Mutating a minibinder against PemK

The target is the growth inhibitor PemK from Actinomycetes, or possibly one domain of it.

Target sequence: MLARGDVYEVPHDRRARGHEQRGRRLGVVVQSEDLPLSTVILAPTSVSAPERTFRPSISIGDRPTRVLVEQLRAVDTGRLGARVGHLTAAEMATVEDALDMVLALDLRRH

Starting 80-residue minibinder: SEELRKEAEKQEEEIAELLKEKGFKVELGNPIKASKGDEKFLIKVRVRDGEVKAILYIPDKPAQYLTIEEMKELIKKLKA

Predicted starting complex, target first:
């Protein structure tokens, strides 16, 4: 099933426009594996988004990208595309640190 | 461990005091908030993998993962 830290292709919401060429859209699963939901919370990635202290870097297929933790999405699991990667434990820890910052959590106990 | 958590809290207090000595306004908490004029940054002290480490957040820059000693040395080099 879906695992936290998996990277999936995600749907485009602009299909009504027709002809636009867009790059691959990817998202990192940040939701707990223990939730029996029909949707999943993803943090999108971007190679072109401006650098921010809350946008950790990861590698997908040896290509660097940034995780946009401030732009979380809920996506129907039935609409996910292919799984294209999985974050290392170190990468996931940086995503967790960024989520802590963006969501004003207290994760001292980790 | 609880020992590491207590060490992290101690390090937060020490970092805050060093920043105050350098003229920063400091709000102790999680994260530590520091400001001086238009300089503004945040520091989190975290326990991870059996170590107490610092994360320095400067707007528009990647997060910097530092040892406690590195964080303190960086602060000591700031102009008062």
């Amino acid at each position: 099933m879906l695992a936290r830290g998996d990277v999936y292709e995600v749907p485009h919401d602009r299909r009504a426009r027709g002809h636009e060429q867009r790059g691959r859209r990817l998202g990192v699963v940040v939701q707990s594996e223990d939730l029996p939901l029909s949707t999943v919370i993803l943090a999108p990635t971007s190679v072109s988004a401006p650098e921010r202290t809350f946008r950790p870097s990861i590698s997908i297929g040896d290509r660097p990208t940034r995780v946009l933790v401030e732009q979380l999405r809920a996506v129907d699991t039935g609409r996910l595309g292919a799984r294209v990667g999985h974050l290392t434990a170190a990468e996931m820890a940086t995503v967790e640190d960024a989520l802590d910052m963006v969501l004003a959590l207290d994760l001292r106990r980790h | 461990s609880e020992e590491l958590r207590k060490e992290a809290e101690k390090q937060e207090e020490e970092i805050a005091e060093l920043l105050k000595e350098k003229g920063f306004k400091v709000e102790l908490g999680n994260p530590i908030k520091a400001s001086k004029g238009d300089e503004k940054f945040l520091i989190k002290v975290r326990v991870r993998d059996g170590e107490v480490k610092a994360i320095l957040y400067i707007p528009d820059k990647p997060a910097q993962y530092l040892t406690i000693e590195e964080m303190k040395e960086l602060i000591k080099k700031l102009k008062a």

All structures and outcomes here are computed predictions, and none reflects a measured affinity.

1. I58->P and A63->R change two loop residues of the starting binder, which has no reliable pose from which to read contacts. The mutant underperforms in silico. It cannot be placed reliably either, so the loss has no structural explanation, and the start remains the current lead.

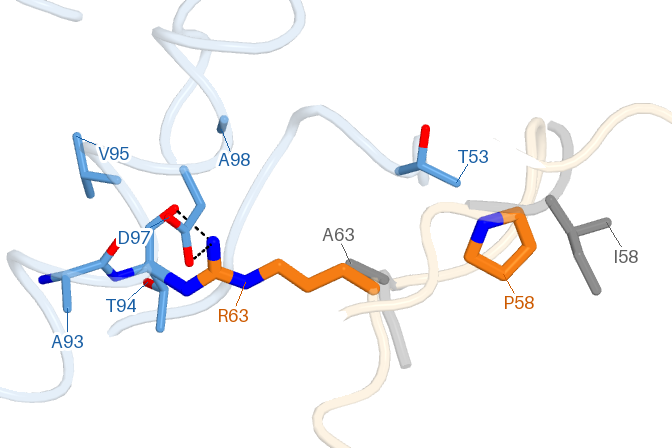
I58->P and A63->R with target T53, T94 and D97, showing old side chains in gray, new ones in orange and target residues in blue. Dashes in these pictures mark polar contacts in a single prediction; a bond that most other predictions lack is treated as absent in the text.

2. I55->L in strand 4 comes with D60->T in a loop, neither position having a defined partner. The modelled interaction gets weaker, and both are dropped. With the docking still uncertain, neither mutation can be singled out.

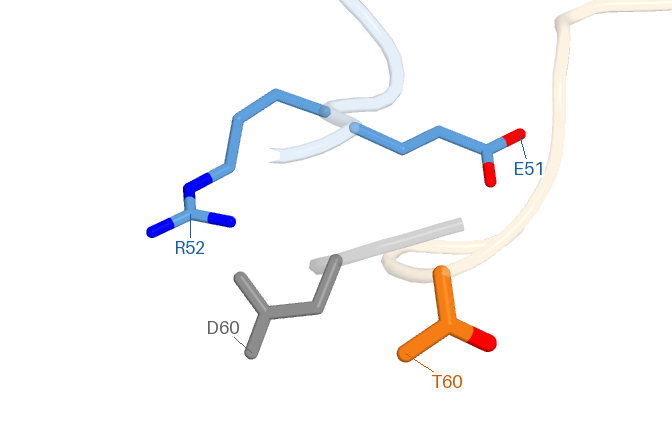
D60->T with target E51 and R52.

3. N30->E and D60->Q add a negative charge to one loop and remove one from another, again with no trustworthy contacts to start from. The prediction is essentially unchanged. The pose stays unresolved, and neither mutation is kept.

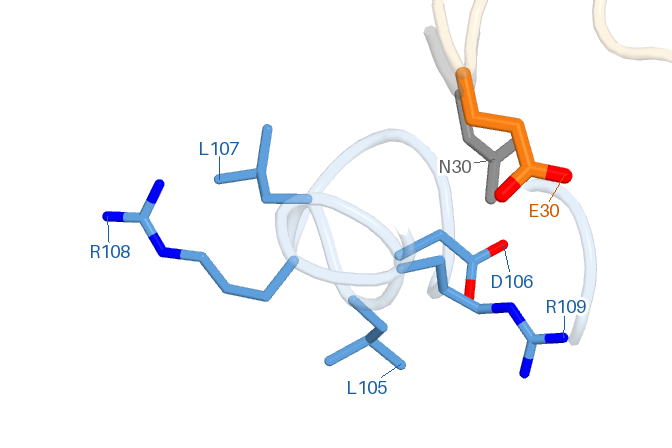
N30->E with target residues L105 to R109.

4. R46->K in strand 3 is paired with the loop mutation P59->L, on the same uncertainly docked start. This mutant outperforms it in silico and becomes the current lead. A credible pose appears, in which K46 forms salt bridges with the target's helical D97 and D100, while L59 rests against target F54. An amine between two carboxylates and a leucine against an aromatic ring both make chemical sense, but their contributions cannot be separated.

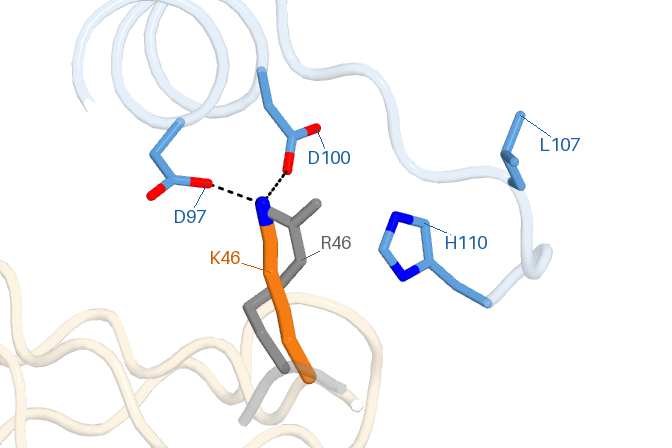
R46->K with target D97, D100, L107 and H110.

5. E12->D shortens a helix 1 residue that forms a salt bridge with target R108, and P62->G replaces a loop proline lying against target E51. The modelled interface deteriorates sharply, and the pair is discarded. The binder no longer has a dependable pose. Glycine may loosen the loop, although this mutant alone cannot assign the blame.

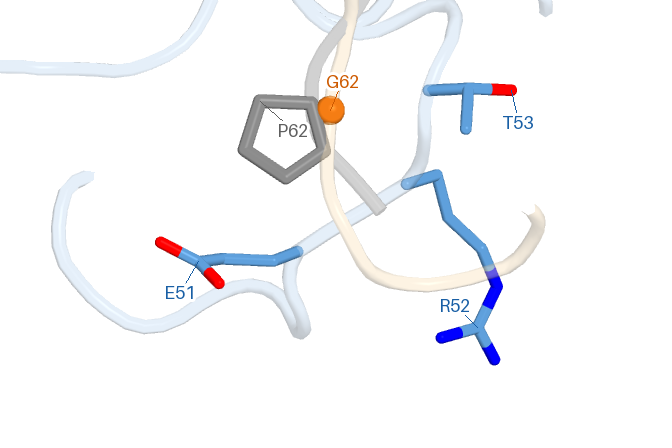
P62->G with target E51, R52 and T53.

6. Y57->H changes a strand 4 tyrosine that contacts target T53 and M101 and hydrogen bonds to the backbone of target D97. The modelled interaction gets stronger, so H57 joins the current lead. Histidine keeps the packing and now hydrogen bonds to target T53. The smaller polar ring probably suits this site well enough to offset losing the D97 bond, K44's packing against target D100 and a backbone hydrogen bond from K61 to target T53.

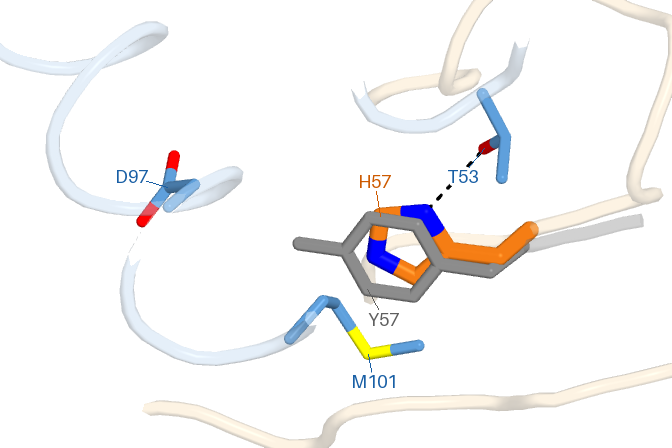
Y57->H with target T53, D97 and M101.

7. G29->I and D60->A both fall in loops, where G29 has no consistent partner and D60 pairs with target R52. In silico, the mutant underperforms by a wide margin and is set aside. I29 finds no partner, and A60 only grazes target E51 and R52. Elsewhere, L42 leaves target M101 and K44 loses its salt bridge to target D100, while P31 and K44 gain contacts with target L107 and D106, respectively. The lost charge pairs are a plausible cause, but replacing glycine could also distort its loop.

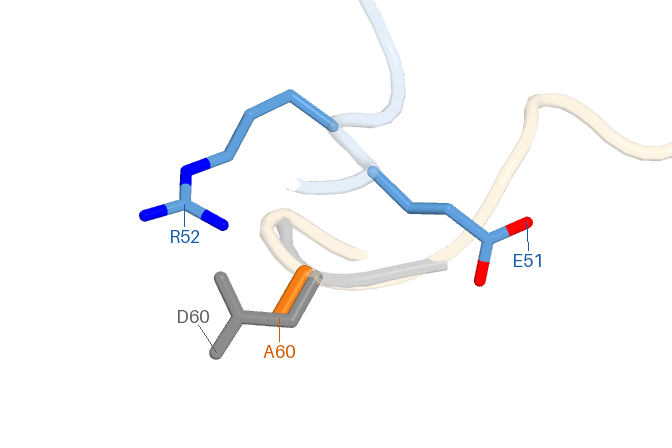
D60->A with target E51 and R52.

8. I55->R changes a strand 4 residue resting on target D97. Alongside it, L59->Y replaces the leucine that contacts target F54 and shares a main-chain hydrogen bond with target T53. The modelled interaction gets much weaker, and the current lead stands. No reliable pose survives. Either larger side chain might crowd the interface, but there are no contacts to confirm that.

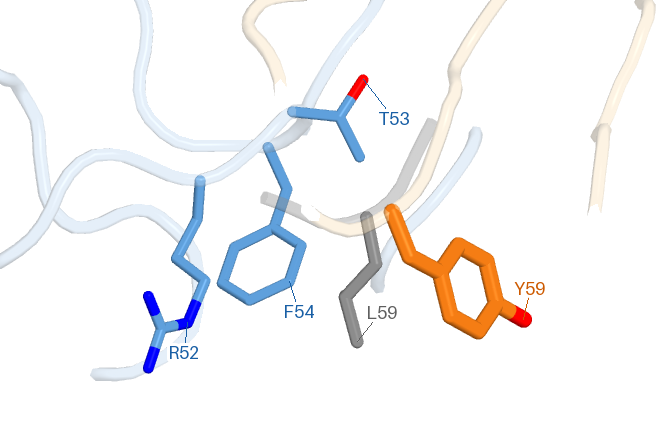
L59->Y, overlaid on the earlier design's pose, with target R52, T53 and F54.

9. R5->L and E12->D both sit in helix 1, where R5 brushes target R108 and E12 forms a salt bridge with it. The modelled interface improves, and both are carried forward. D12 keeps the bridge, and L5 lightly touches target R108 and R109. N30 gains a hydrogen bond to the backbone of target L107, while target R108 gains packing from K46 and a main-chain bond with V47. Removing a positive charge may let this arginine-rich tail settle closer, though neither mutation is isolated. Since D12 is tolerated here, suspicion for mutant 5 shifts toward P62->G.

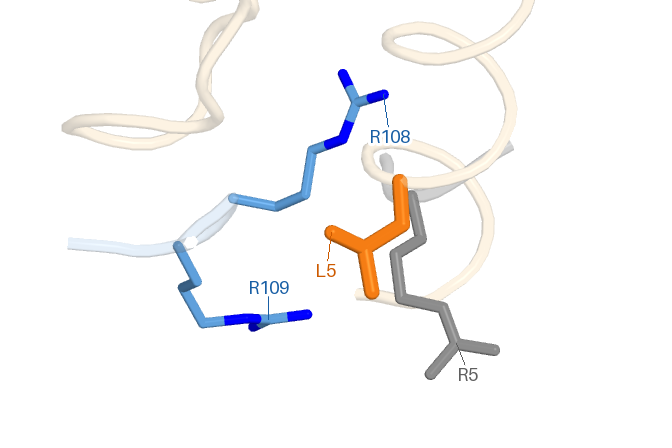
R5->L with target R108 and R109.

10. E9->Y replaces a helix 1 residue in marginal contact with target R108, and K40->L changes a strand 3 residue with no regular partner. The modelled interaction holds level, and neither is adopted. Y9 lies against target R108, while L40 remains unengaged. The extra packing apparently adds little, or merely compensates for losing a nearby negative charge.

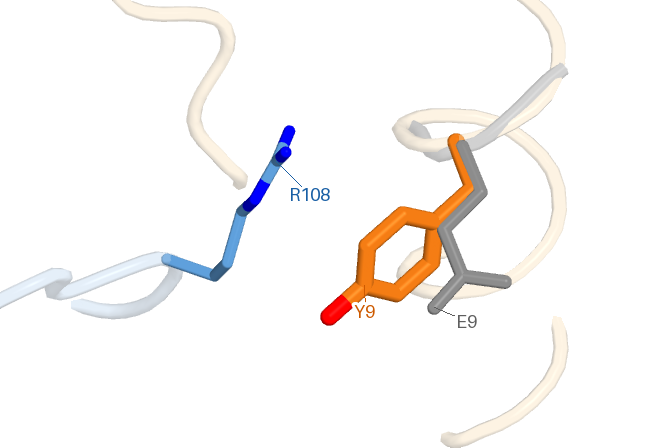
E9->Y with target R108.

11. K46->Q neutralizes the lysine that bridges target D97 and D100 and touches target R108. H57->M replaces the histidine that sits against target T53 and M101 and hydrogen bonds to the former. The mutant underperforms the current lead in silico and is dropped. Both new side chains keep the packing but lose the polar bonds. N30 also loses target D106 and L42 loses target M101, although K44 gains contacts. Packing alone seems insufficient at one or both of the mutated positions.

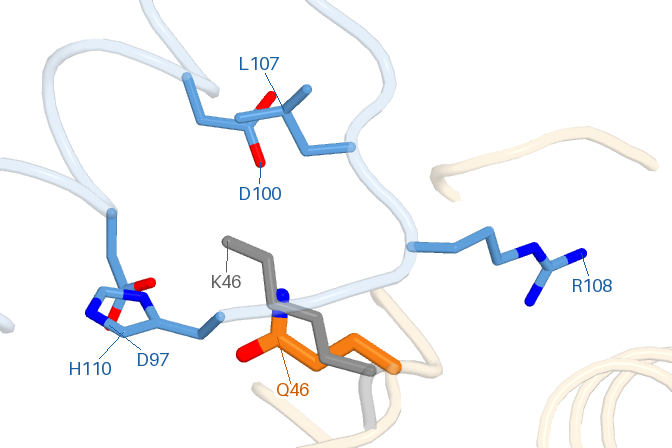
K46->Q with target D97, D100 and R108.

12. S35->E alters a strand 2 residue without a stable target contact, and P62->A replaces the proline against target E51. There is no appreciable change in the modelled interface, so the current lead stays. E35 picks up no partner and A62 preserves the E51 contact, which probably accounts for the tie.

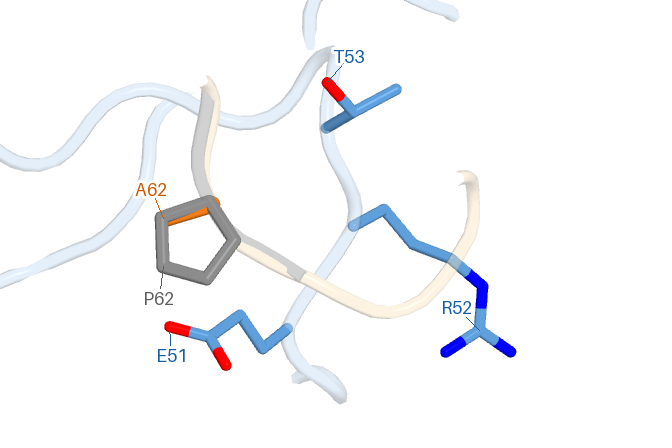
P62->A with target E51, R52 and T53.

13. P62->A now appears alone, at the same contact with target E51. The mutant matches the current lead in silico and is not retained. Alanine again packs against that glutamate, so the proline ring looks dispensable. If glycine causes the loss in mutant 5, its flexibility or lack of a side chain is the likelier reason.

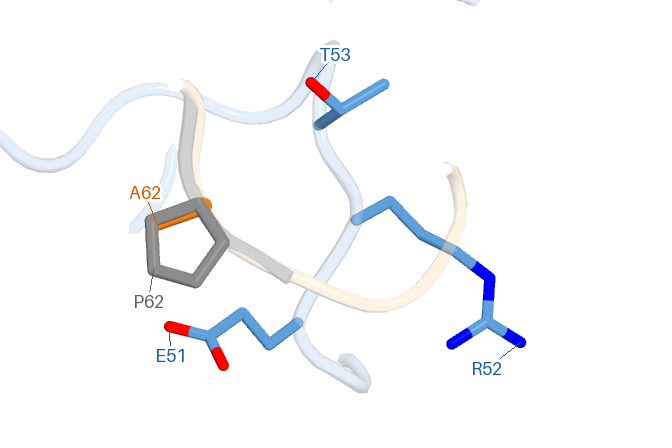
P62->A beside target E51, R52 and T53.

14. P31->H replaces a loop proline that just reaches target M101. Predicted binding stays about the same, and P31 remains. H31 packs more fully against the methionine, and K44 gains a salt bridge to target D106 and a bond to the backbone of target L107. N30, however, shifts its hydrogen bond to the backbone of target D106 and gives up contacts with target L107 and R108. The gains and losses appear to cancel.

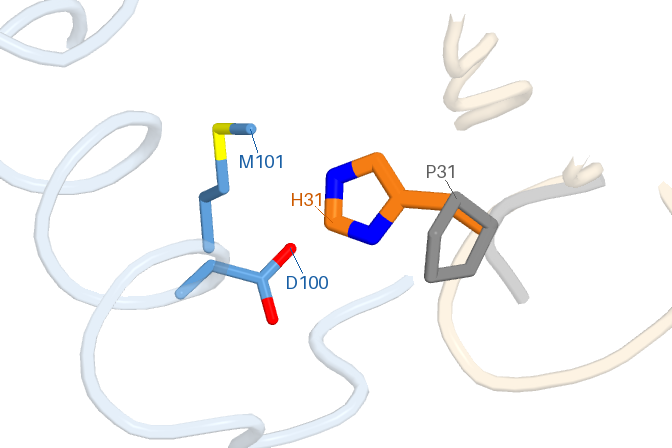
P31->H with target D100 and M101.

15. D12->W replaces the acid paired with target R108. Y65->H changes a strand 5 tyrosine that lies across target T94 and D97 and hydrogen bonds to the latter. The modelled interface deteriorates badly, and both are rejected. W12 makes no lasting contact, H65 keeps only the packing against target D97, and N30 loses its hold on target D106 and L107. Two separate patches suffer, so either mutation could be responsible.

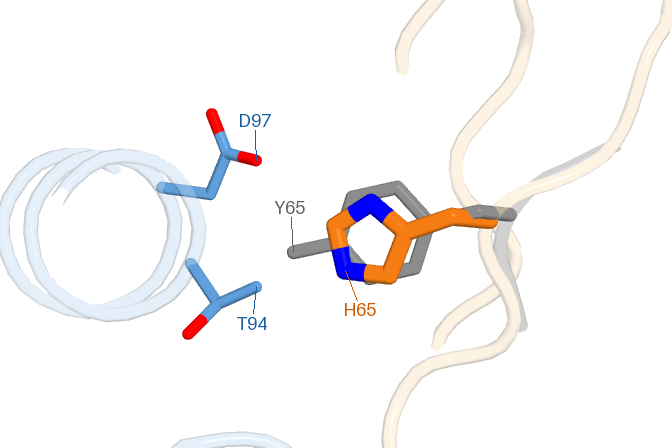
Y65->H with target T94 and D97.

16. P31->H, at the glancing contact with target M101, is combined with K53->I at a strand 4 position with no consistent partner. The mutant performs on a par with the current lead in silico, and neither mutation is kept. I53 stays unengaged, while H31 again meets target M101, with much the same exchange of N30 and K44 contacts as in mutant 14. That suggests binder position 53 has little influence.

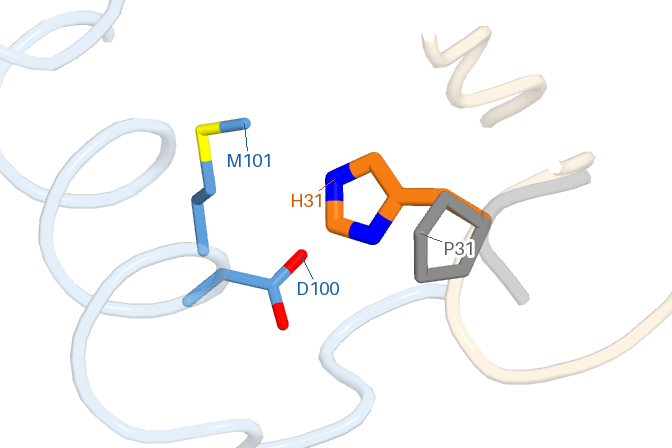
P31->H beside target D100 and M101.

The best design overall is mutant 9, carrying R5->L, E12->D, R46->K, Y57->H and P59->L. It far outperforms the start in silico and has a confidently predicted interface.

Final sequence: SEELLKEAEKQDEEIAELLKEKGFKVELGNPIKASKGDEKFLIKVKVRDGEVKAILHILDKPAQYLTIEEMKELIKKLKA

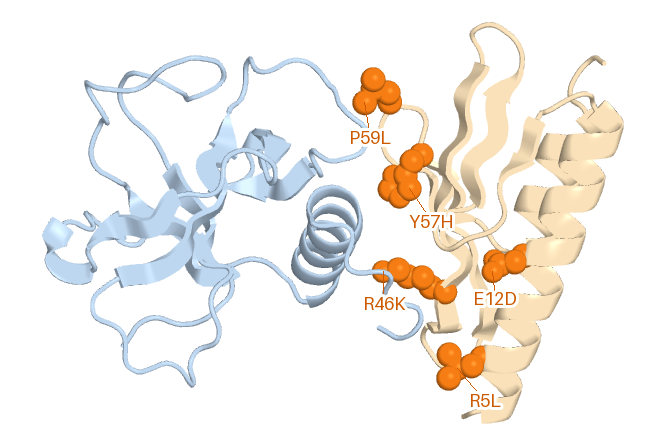
The final complex, with the target in pale blue, the binder in pale orange and side chains that differ from the start as orange spheres.

Against this target, the predictions favor a binder that matches charge patch by patch. On strand 3, K44, K46 and R48 present positive groups to the target's acidic D97 and D100, while the binder's acidic D12 and D60 meet target R108 and R52. Leucine is preferred to arginine at binder position 5, at least in company with D12. The target's tail, from D106 to H110, is also held by N30 and by backbone hydrogen bonds from S1, V45 and V47.

Around those charges, the models favor a compact hydrogen-bonding ring, H57, against target T53 and M101, and a tyrosine, Y65, across target T94 and D97. Aliphatic L42, I55 and L59 pack against target M101, D97 and F54, respectively, and binder position 62 accepts proline or alanine. Extra packing at binder positions 9 and 31 brings no predicted benefit.

Every computed loss comes from a double mutant, so the cautions are provisional. The predictions argue against removing the binder's charges at 12, 46 or 60, giving up side-chain hydrogen bonding at 57 or 65, adding bulk at 29, 55 or 59, and placing glycine at 62.